The target was the ferrous iron transporter FeoA-like domain-containing protein from Acidithiobacillus.

Target sequence: MTQVLSPHRLSSARAGEQVEICAIQTSAQERRRLLGLGLRPGCLAQICQGPNAQGAVLQIGSVRIALGRPWLESIAVRRFGGPTLKAGNRQDD

Starting nanobody, numbered sequentially along the chain: QVQLVESGGGVVQPGRSLRLSCAASGFTSGITVMGWYRQAPGKQRELVASIYTDSGRANYADSVKGRFTISRDNSKNTMYLQMNSLKPEDTAVYYCAKEVYTRTDASVYWGQGTQVTVSS

Folding the sequences together gives this model.
Amino acid sequence: MTQVLSPHRLSSARAGEQVEICAIQTSAQERRRLLGLGLRPGCLAQICQGPNAQGAVLQIGSVRIALGRPWLESIAVRRFGGPTLKAGNRQDD
Amino acid sequence: QVQLVESGGGVVQPGRSLRLSCAASGFTSGITVMGWYRQAPGKQRELVASIYTDSGRANYADSVKGRFTISRDNSKNTMYLQMNSLKPEDTAVYYCAKEVYTRTDASVYWGQGTQVTVSS
């Protein structure tokens, strides 16, 4: 059975949350740049700042990565250890 | 096209082990995450474990960490979930899933589910 997923985007995460990076759905060139900084599928990231109009700051291991707002819509995440996926709306609060 | 077939479910006593298998067929292009989800009666389906095909990195729900191990045999295109120290709370239908992310899209393929029952 195939379903179209509505996964969480990094833009929907909240500061203080830990998320699992599922996919980087950018251009290949942009994805290679992010991979070089340590942002890769399977990583657990802590949201240190944002998301807000300027973007977000992630902590992955000992490295912090600042991402501008447009990138936040192109990175699929899920809350690690959080609720299961469900159809329709998701609430951050 | 893409098919996922689970096996290995059953009825076991608390503290015992089971190993679930998920045989995948069909090709997909894109970033692929495979995983096990479970759904107990009256509850929402929840992620149990995930594994990334490119890196082999695995992540686990807190409730199973240290007891369950996800792994993959690329030569057989098969994913496994080793479930040790089973508890009654682990009773659920377990589903294999393959999540595929292309540049513009995200899709999930589900298996039919296999029942795991942990009871005295």

All structures and binding outcomes here are predictions from computed models of the interface, not measurements.

## Variant 1: Ser55Arg, Tyr101His, Ser107Gly

In the binder's CDR3, Tyr101 lay against target Pro7, Cys22, Ala23, Gln25 and Ala76. Binder Ser55 and Ser107 only grazed target Pro41 and Gln3, respectively. Replacing all three brought a large predicted loss, and no reliable binding pose emerged. The smaller, more polar histidine may have covered the tyrosine's patch poorly, although its effect was not isolated.

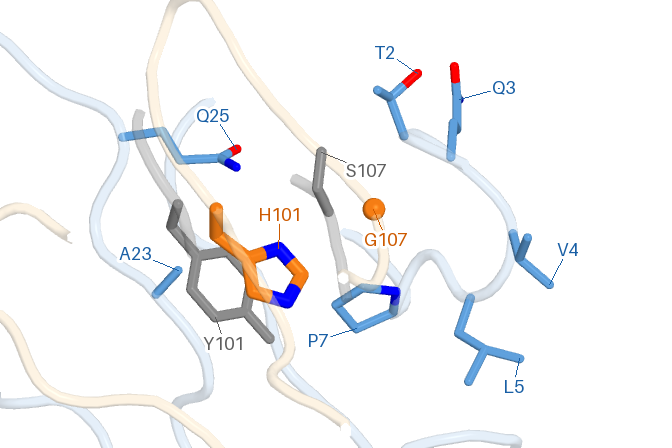
Tyr101His and Ser107Gly near target Gln3, Pro7 and Ala23, with old side chains gray, new ones orange and target residues blue. In every panel, a dashed line is a polar contact in that particular model; only those that persist from model to model count as bonds in the text.

## Variant 2: Ser107Tyr

Binder Ser107, with its marginal contact to target Gln3, was changed alone to tyrosine. The variant was predicted to bind better and became the parent sequence. The ring rested on target Thr2 and Val4, and neighboring binder Ala106 gained packing against target Leu5. A large side chain probably covered a part of the target's N-terminal segment that serine could not reach.

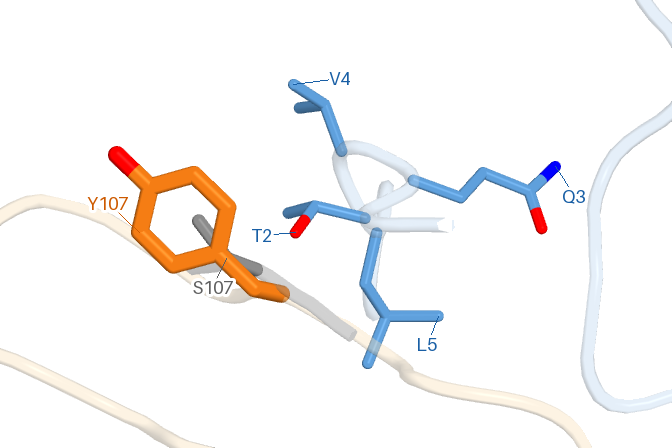
Ser107Tyr beside target Thr2, Gln3, Val4 and Leu5.

## Variant 3: Tyr52Phe

In CDR2, Tyr52 sat against target Glu20, Cys22, Pro41 and Gly42, and hydrogen-bonded to the target's Glu20 and Ile21 backbone. Removing its hydroxyl gave a predicted gain, and the mutation was kept. Phenylalanine retained the packing without the hydrogen bonds. Those bonds may not have repaid the cost of taking a hydroxyl out of water.

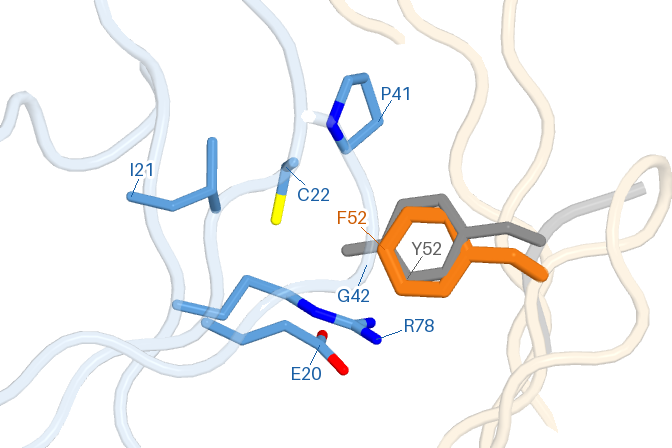
Tyr52Phe among target Glu20, Ile21, Cys22, Pro41 and Gly42.

## Variant 4: Tyr109Arg

Tyr109, at the end of CDR3, leaned on target Thr2. Arginine here made a much poorer predicted binder, which could not be placed on the target with confidence. In this parent sequence, the ring may have helped to steady the loop beside the target's N-terminus.

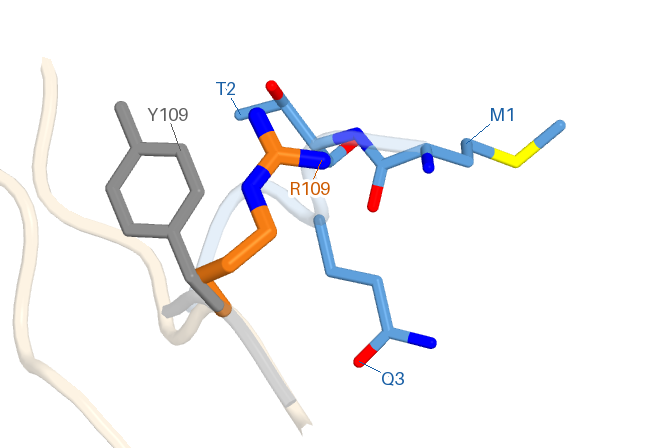
Tyr109Arg superimposed on the parent's pose, near target Met1, Thr2 and Gln3.

## Variant 5: Arg57Tyr, Arg103Tyr, Asp105Ser

Binder Arg57 lay against target Gly42 and hydrogen-bonded to its backbone. In CDR3, Arg103 skimmed target Gln25, Thr26 and Ala28, while the binder's Asp105 backbone bonded to target Gln25. Together, the mutations were predicted to diminish binding greatly. Binder Tyr57 still touched target Gly42 but lacked the hydrogen bond, and the new CDR3 residues hardly reached target Gln25. Losing polar contacts in both loops could explain the result.

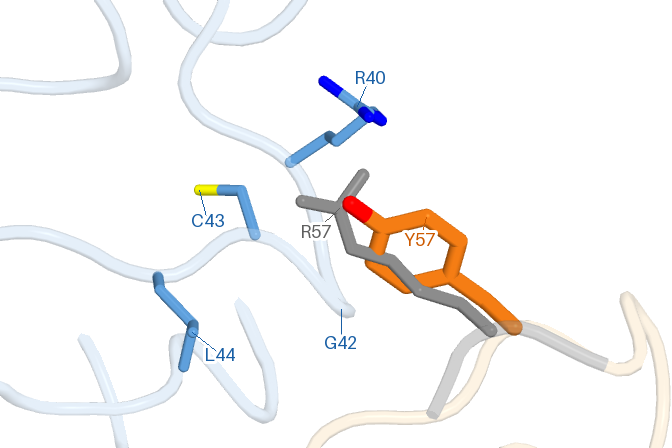
Arg57Tyr beside target Arg40, Gly42, Cys43 and Leu44.

## Variant 6: Val108Thr

Binder Val108 made a backbone-to-backbone hydrogen bond with target Gln3 and nestled against that residue and target Leu5. With threonine, similar in shape but polar, the design was predicted to bind worse. The hydrogen bond disappeared and only glancing contact remained, although binder Gln44 newly touched target Pro83. A nonpolar side chain beside the target's leucine probably helped to hold the backbones together.

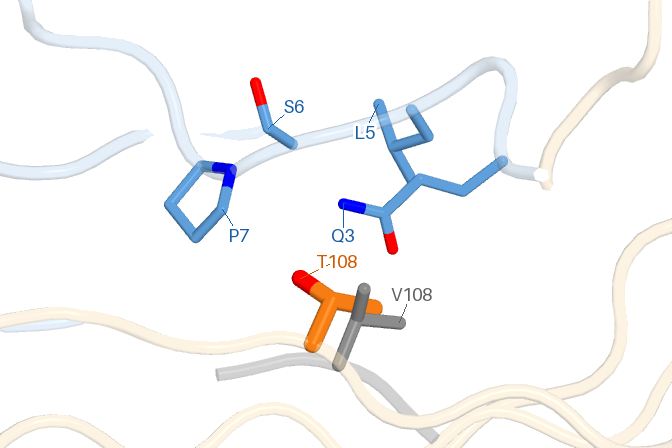
Val108Thr near target Gln3, Leu5, Ser6 and Pro7.

## Variant 7: Asp105Ser

Binder Asp105, whose backbone hydrogen-bonded to target Gln25, was now mutated alone. Predicted binding was essentially unchanged, and the parent sequence was retained. Serine made the same bond, as might be expected of a main-chain contact. This mutation by itself was therefore unlikely to explain variant 5.

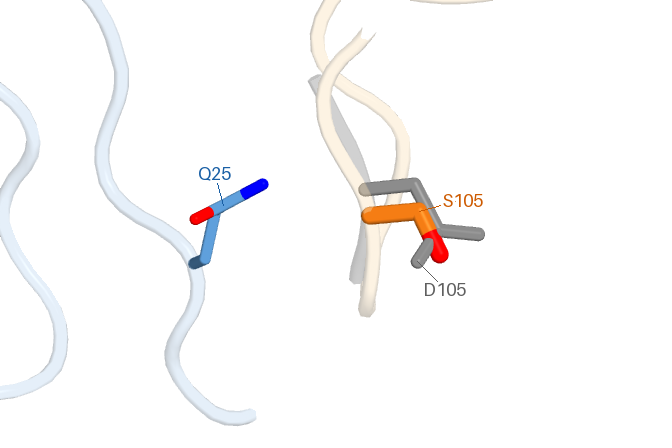
Asp105Ser next to target Gln25.

## Variant 8: Thr32Val, Arg103Tyr, Tyr109Arg

Thr32 in CDR1 had no persistent contact with the target. Binder Arg103 brushed target Gln25, Thr26 and Ala28, and binder Tyr109 rested on target Thr2. The combination was a better predicted binder, and all three mutations entered the parent sequence.

Binder Tyr103 now lay against Arg31 in a target helix, binder Arg109 hydrogen-bonded to target Thr2, and binder Val32 still made no lasting contact. Aromatic rings pack well against arginine, so that pairing may have helped, but no mutation could be credited alone. Both Tyr109Arg and Arg103Tyr had appeared in much poorer predicted binders, suggesting that the surrounding sequence mattered.

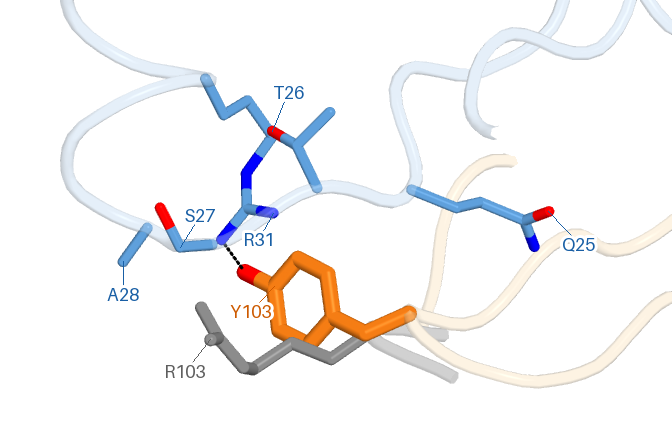
Arg103Tyr near target Gln25, Thr26, Ala28 and Arg31.

## Variant 9: Ser50Asn, Asn59Phe, Thr102Asn

In CDR2, Ser50 and Asn59 both hydrogen-bonded to target Glu20 and touched target Phe80. The asparagine also met target Leu44 and bonded to the target's Gly42 backbone, while the binder's Thr102 backbone bonded to target Gln25. The variant was predicted to bind far worse. No dependable pose was found, but replacing both partners of the target's glutamate plausibly contributed.

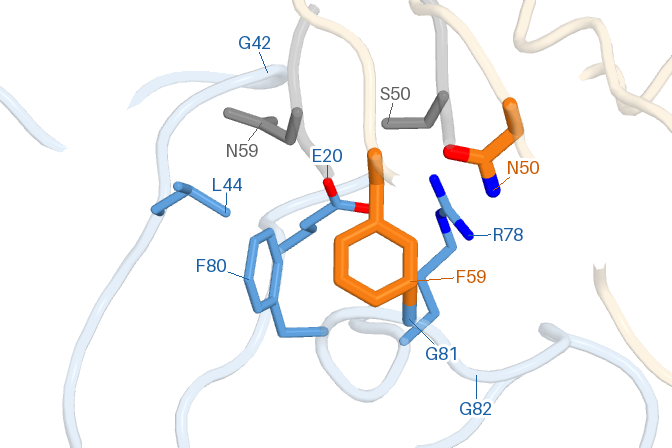
Asn59Phe and Ser50Asn near target Glu20, Gly42, Leu44 and Phe80.

## Variant 10: Arg57Tyr

In the current parent sequence, binder Arg57 lay on target Gly42, close to the like charge of target Arg40. Exchanging it for neutral tyrosine caused a large predicted loss. The ring contacted both target residues, but elsewhere binder Tyr103 lost its contact with target Arg31. The local contacts did not explain the loss, though it suggested that this mutation had also contributed in variant 5.

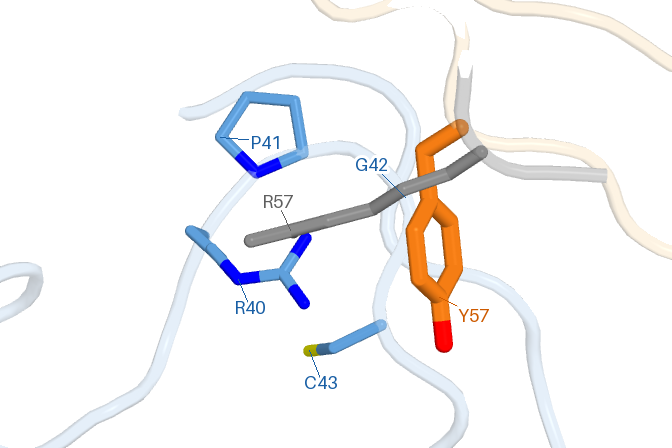
Arg57Tyr alongside target Arg40, Pro41, Gly42 and Cys43.

## Variant 11: Tyr101Phe

Binder Tyr101 covered target Pro7, Cys22, Ala23 and Ala76. Deleting its hydroxyl was predicted to diminish binding sharply. Phenylalanine lost the proline contact and kept the rest. Given that histidine had also featured in a large predicted loss, this site may need the full tyrosine, with the hydroxyl helping to position the ring. The same chemical change had produced the opposite outcome at binder position 52.

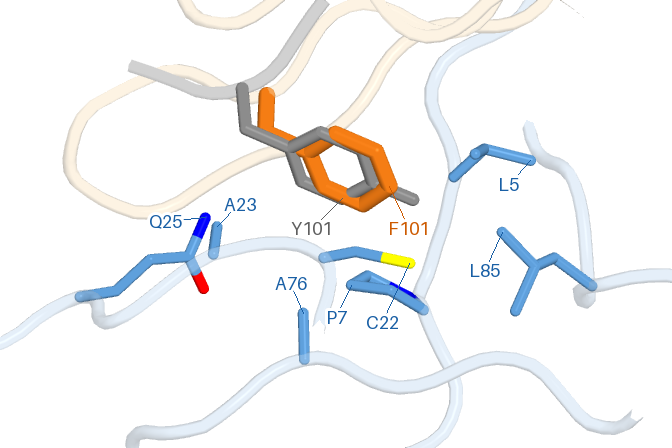
Tyr101Phe among target Leu5, Pro7, Cys22, Ala23 and Ala76.

## Variant 12: Ser50Ile, Phe52Trp, Tyr107Leu

Binder Ser50 bonded to target Glu20 and touched target Phe80. Binder Phe52 covered target Glu20, Cys22, Pro41 and Gly42, while binder Tyr107 met target Thr2. Mutating them together yielded a far poorer predicted binder with no trustworthy pose. Isoleucine could not supply serine's side-chain hydrogen bond, and the bulkier CDR2 residues may have crowded the target's glutamate.

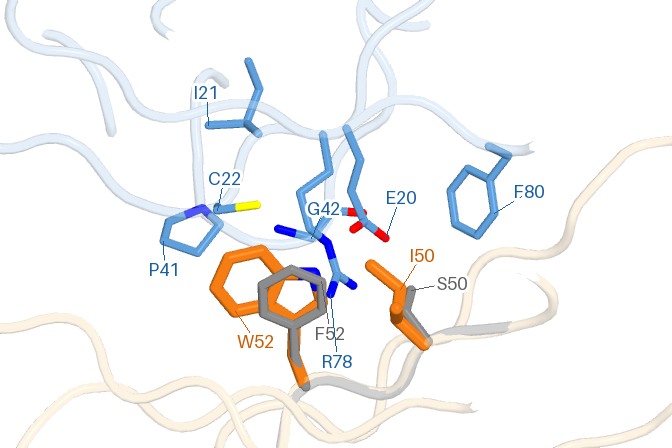
Phe52Trp and Ser50Ile overlaid on the parent's pose, near target Glu20, Cys22, Pro41 and Phe80.

## Variant 13: Val33Leu, Phe52Tyr, Val108Asp

Val33 in CDR1 scarcely reached target Arg78, and binder Phe52 occupied the patch around target Cys22 and Pro41. Binder Val108 paired with the target's Gln3 backbone and touched target Leu5. A large predicted loss followed these mutations, and the binder's placement was uncertain. The variant reversed an earlier predicted gain and put a charge where even threonine had been unfavorable, so either change could have contributed.

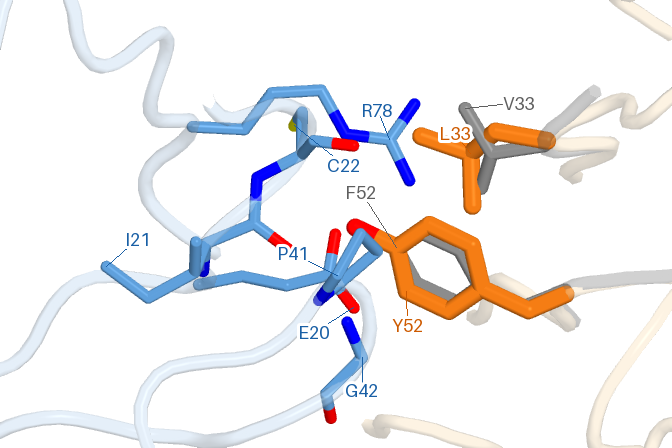
Phe52Tyr and Val33Leu superimposed on the parent's pose, near target Glu20, Cys22, Pro41 and Arg78.

## Variant 14: Ile31Val, Tyr107Arg, Arg109Leu

Binder Ile31 rested against target Ala23 and Pro41. Target Thr2 received packing from binder Tyr107 and a hydrogen bond from binder Arg109. The triple mutant was predicted to bind much worse.

The shorter valine made no stable contact, while binder Arg107 lay against target Val4 and binder Leu109 against target Thr2. Binder Glu46 and Leu47 also lost their contacts with target Gly81, as did binder Ser50 with target Phe80. These scattered losses suggested a broadly loosened interface.

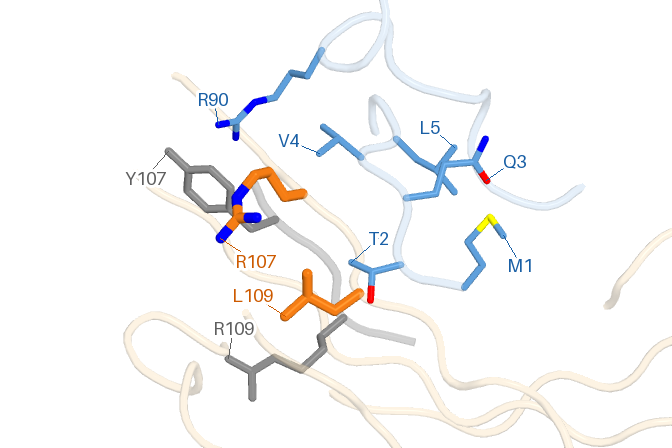
Tyr107Arg and Arg109Leu beside target Met1, Thr2, Gln3 and Val4.

## Variant 15: Val33Ser

Binder Val33, only lightly in contact with target Arg78, was replaced by serine. This was predicted to boost binding, and the variant became the parent sequence. Serine hydrogen-bonded to the arginine, which gave up a hydrogen bond with binder Tyr37 and packing with binder Glu99, though the salt bridge to that glutamate remained. A small hydroxyl-bearing side chain probably suited the charged group better than valine's methyl groups had.

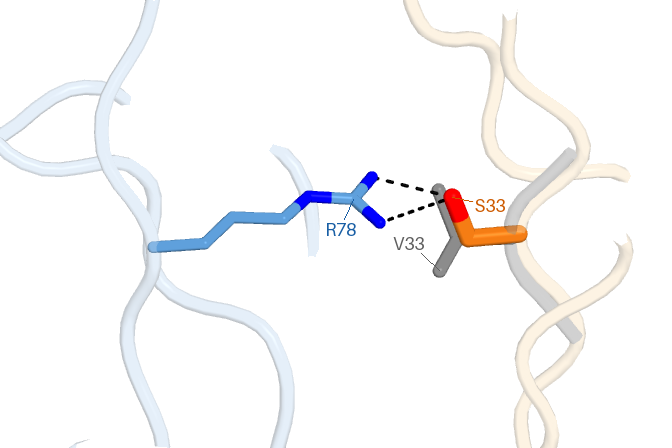
Val33Ser next to target Arg78.

## Variant 16: Ser50Gly

This mutation removed the side chain of binder Ser50, which hydrogen-bonded to target Glu20 and touched target Phe80. The predicted loss was large, and the model gave no convincing pose. The missing hydroxyl was a likely cause, although glycine's flexibility might also have unsettled CDR2.

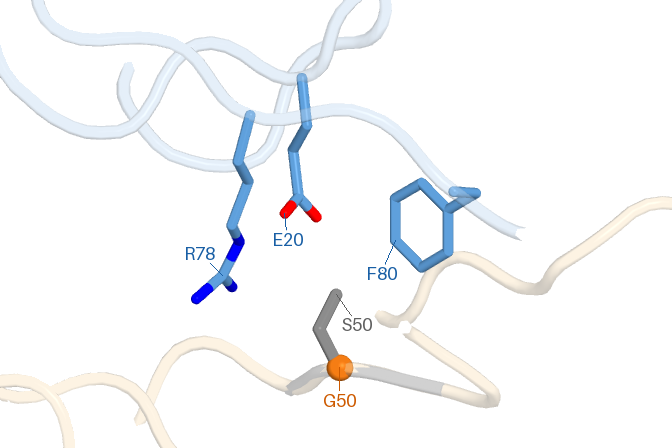
Ser50Gly overlaid on the parent's pose, near target Glu20, Arg78 and Phe80.

## Variant 17: Ser50Arg, Arg57Leu, Tyr107Leu

Binder Ser50 engaged target Glu20 and Phe80, binder Arg57 lay on target Gly42 near target Arg40, and binder Tyr107 covered target Thr2 and Val4. Their replacement made a much poorer predicted binder, and the pose shifted.

Binder Arg50 formed a salt bridge with target Glu20 but pressed against the like-charged target Arg78. Binder Leu57 touched target Arg40, Gly42 and Cys43, and binder Leu107 kept only target Val4. Although binder Ser55 and Asp105 gained contacts, binder Ile31 left target Ala23 and Pro41, and binder Ser33 lost its bond to target Arg78. The new interactions apparently could not offset the charge repulsion and the lost CDR1 contacts.

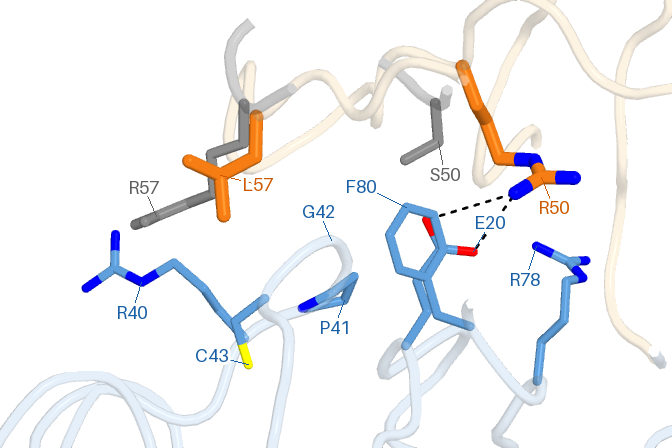
Arg57Leu and Ser50Arg near target Glu20, Arg40, Gly42 and Arg78.

## The resulting design

Variant 15 was the best overall and was predicted to bind far better than the starting nanobody. It carried Thr32Val, Val33Ser, Tyr52Phe, Arg103Tyr, Ser107Tyr and Tyr109Arg.

Final sequence: QVQLVESGGGVVQPGRSLRLSCAASGFTSGIVSMGWYRQAPGKQRELVASIFTDSGRANYADSVKGRFTISRDNSKNTMYLQMNSLKPEDTAVYYCAKEVYTYTDAYVRWGQGTQVTVSS

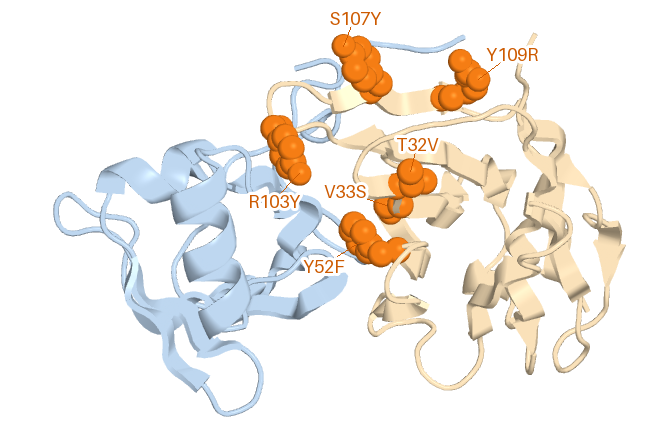
The whole final complex, with the target pale blue, the binder pale orange and side chains that differ from the start as orange spheres.

The predictions favored a CDR3 running along the target's N-terminal segment, with binder Ala106 and Val108 bonded backbone to backbone with target Leu5 and Gln3. This loop did best with nonpolar valine at 108, tyrosine at 107 over target Thr2 and Val4, and tyrosine at 101 on the patch around target Pro7. Binder position 105 tolerated serine, whereas Val32, Tyr103 and Arg109 were supported only as a group.

On the target's strands, the predictions favored small polar partners for the charged residues: binder Ser50 and Asn59 for target Glu20, and binder Ser33, alongside the salt-bridging Glu99, for target Arg78. Nonpolar binder Ile31 and Phe52 covered the surface around target Pro41. The binder changes to avoid, on these predictions, were replacing Ser50, putting tyrosine in place of Arg57, removing the hydroxyl of Tyr101 and making position 108 polar.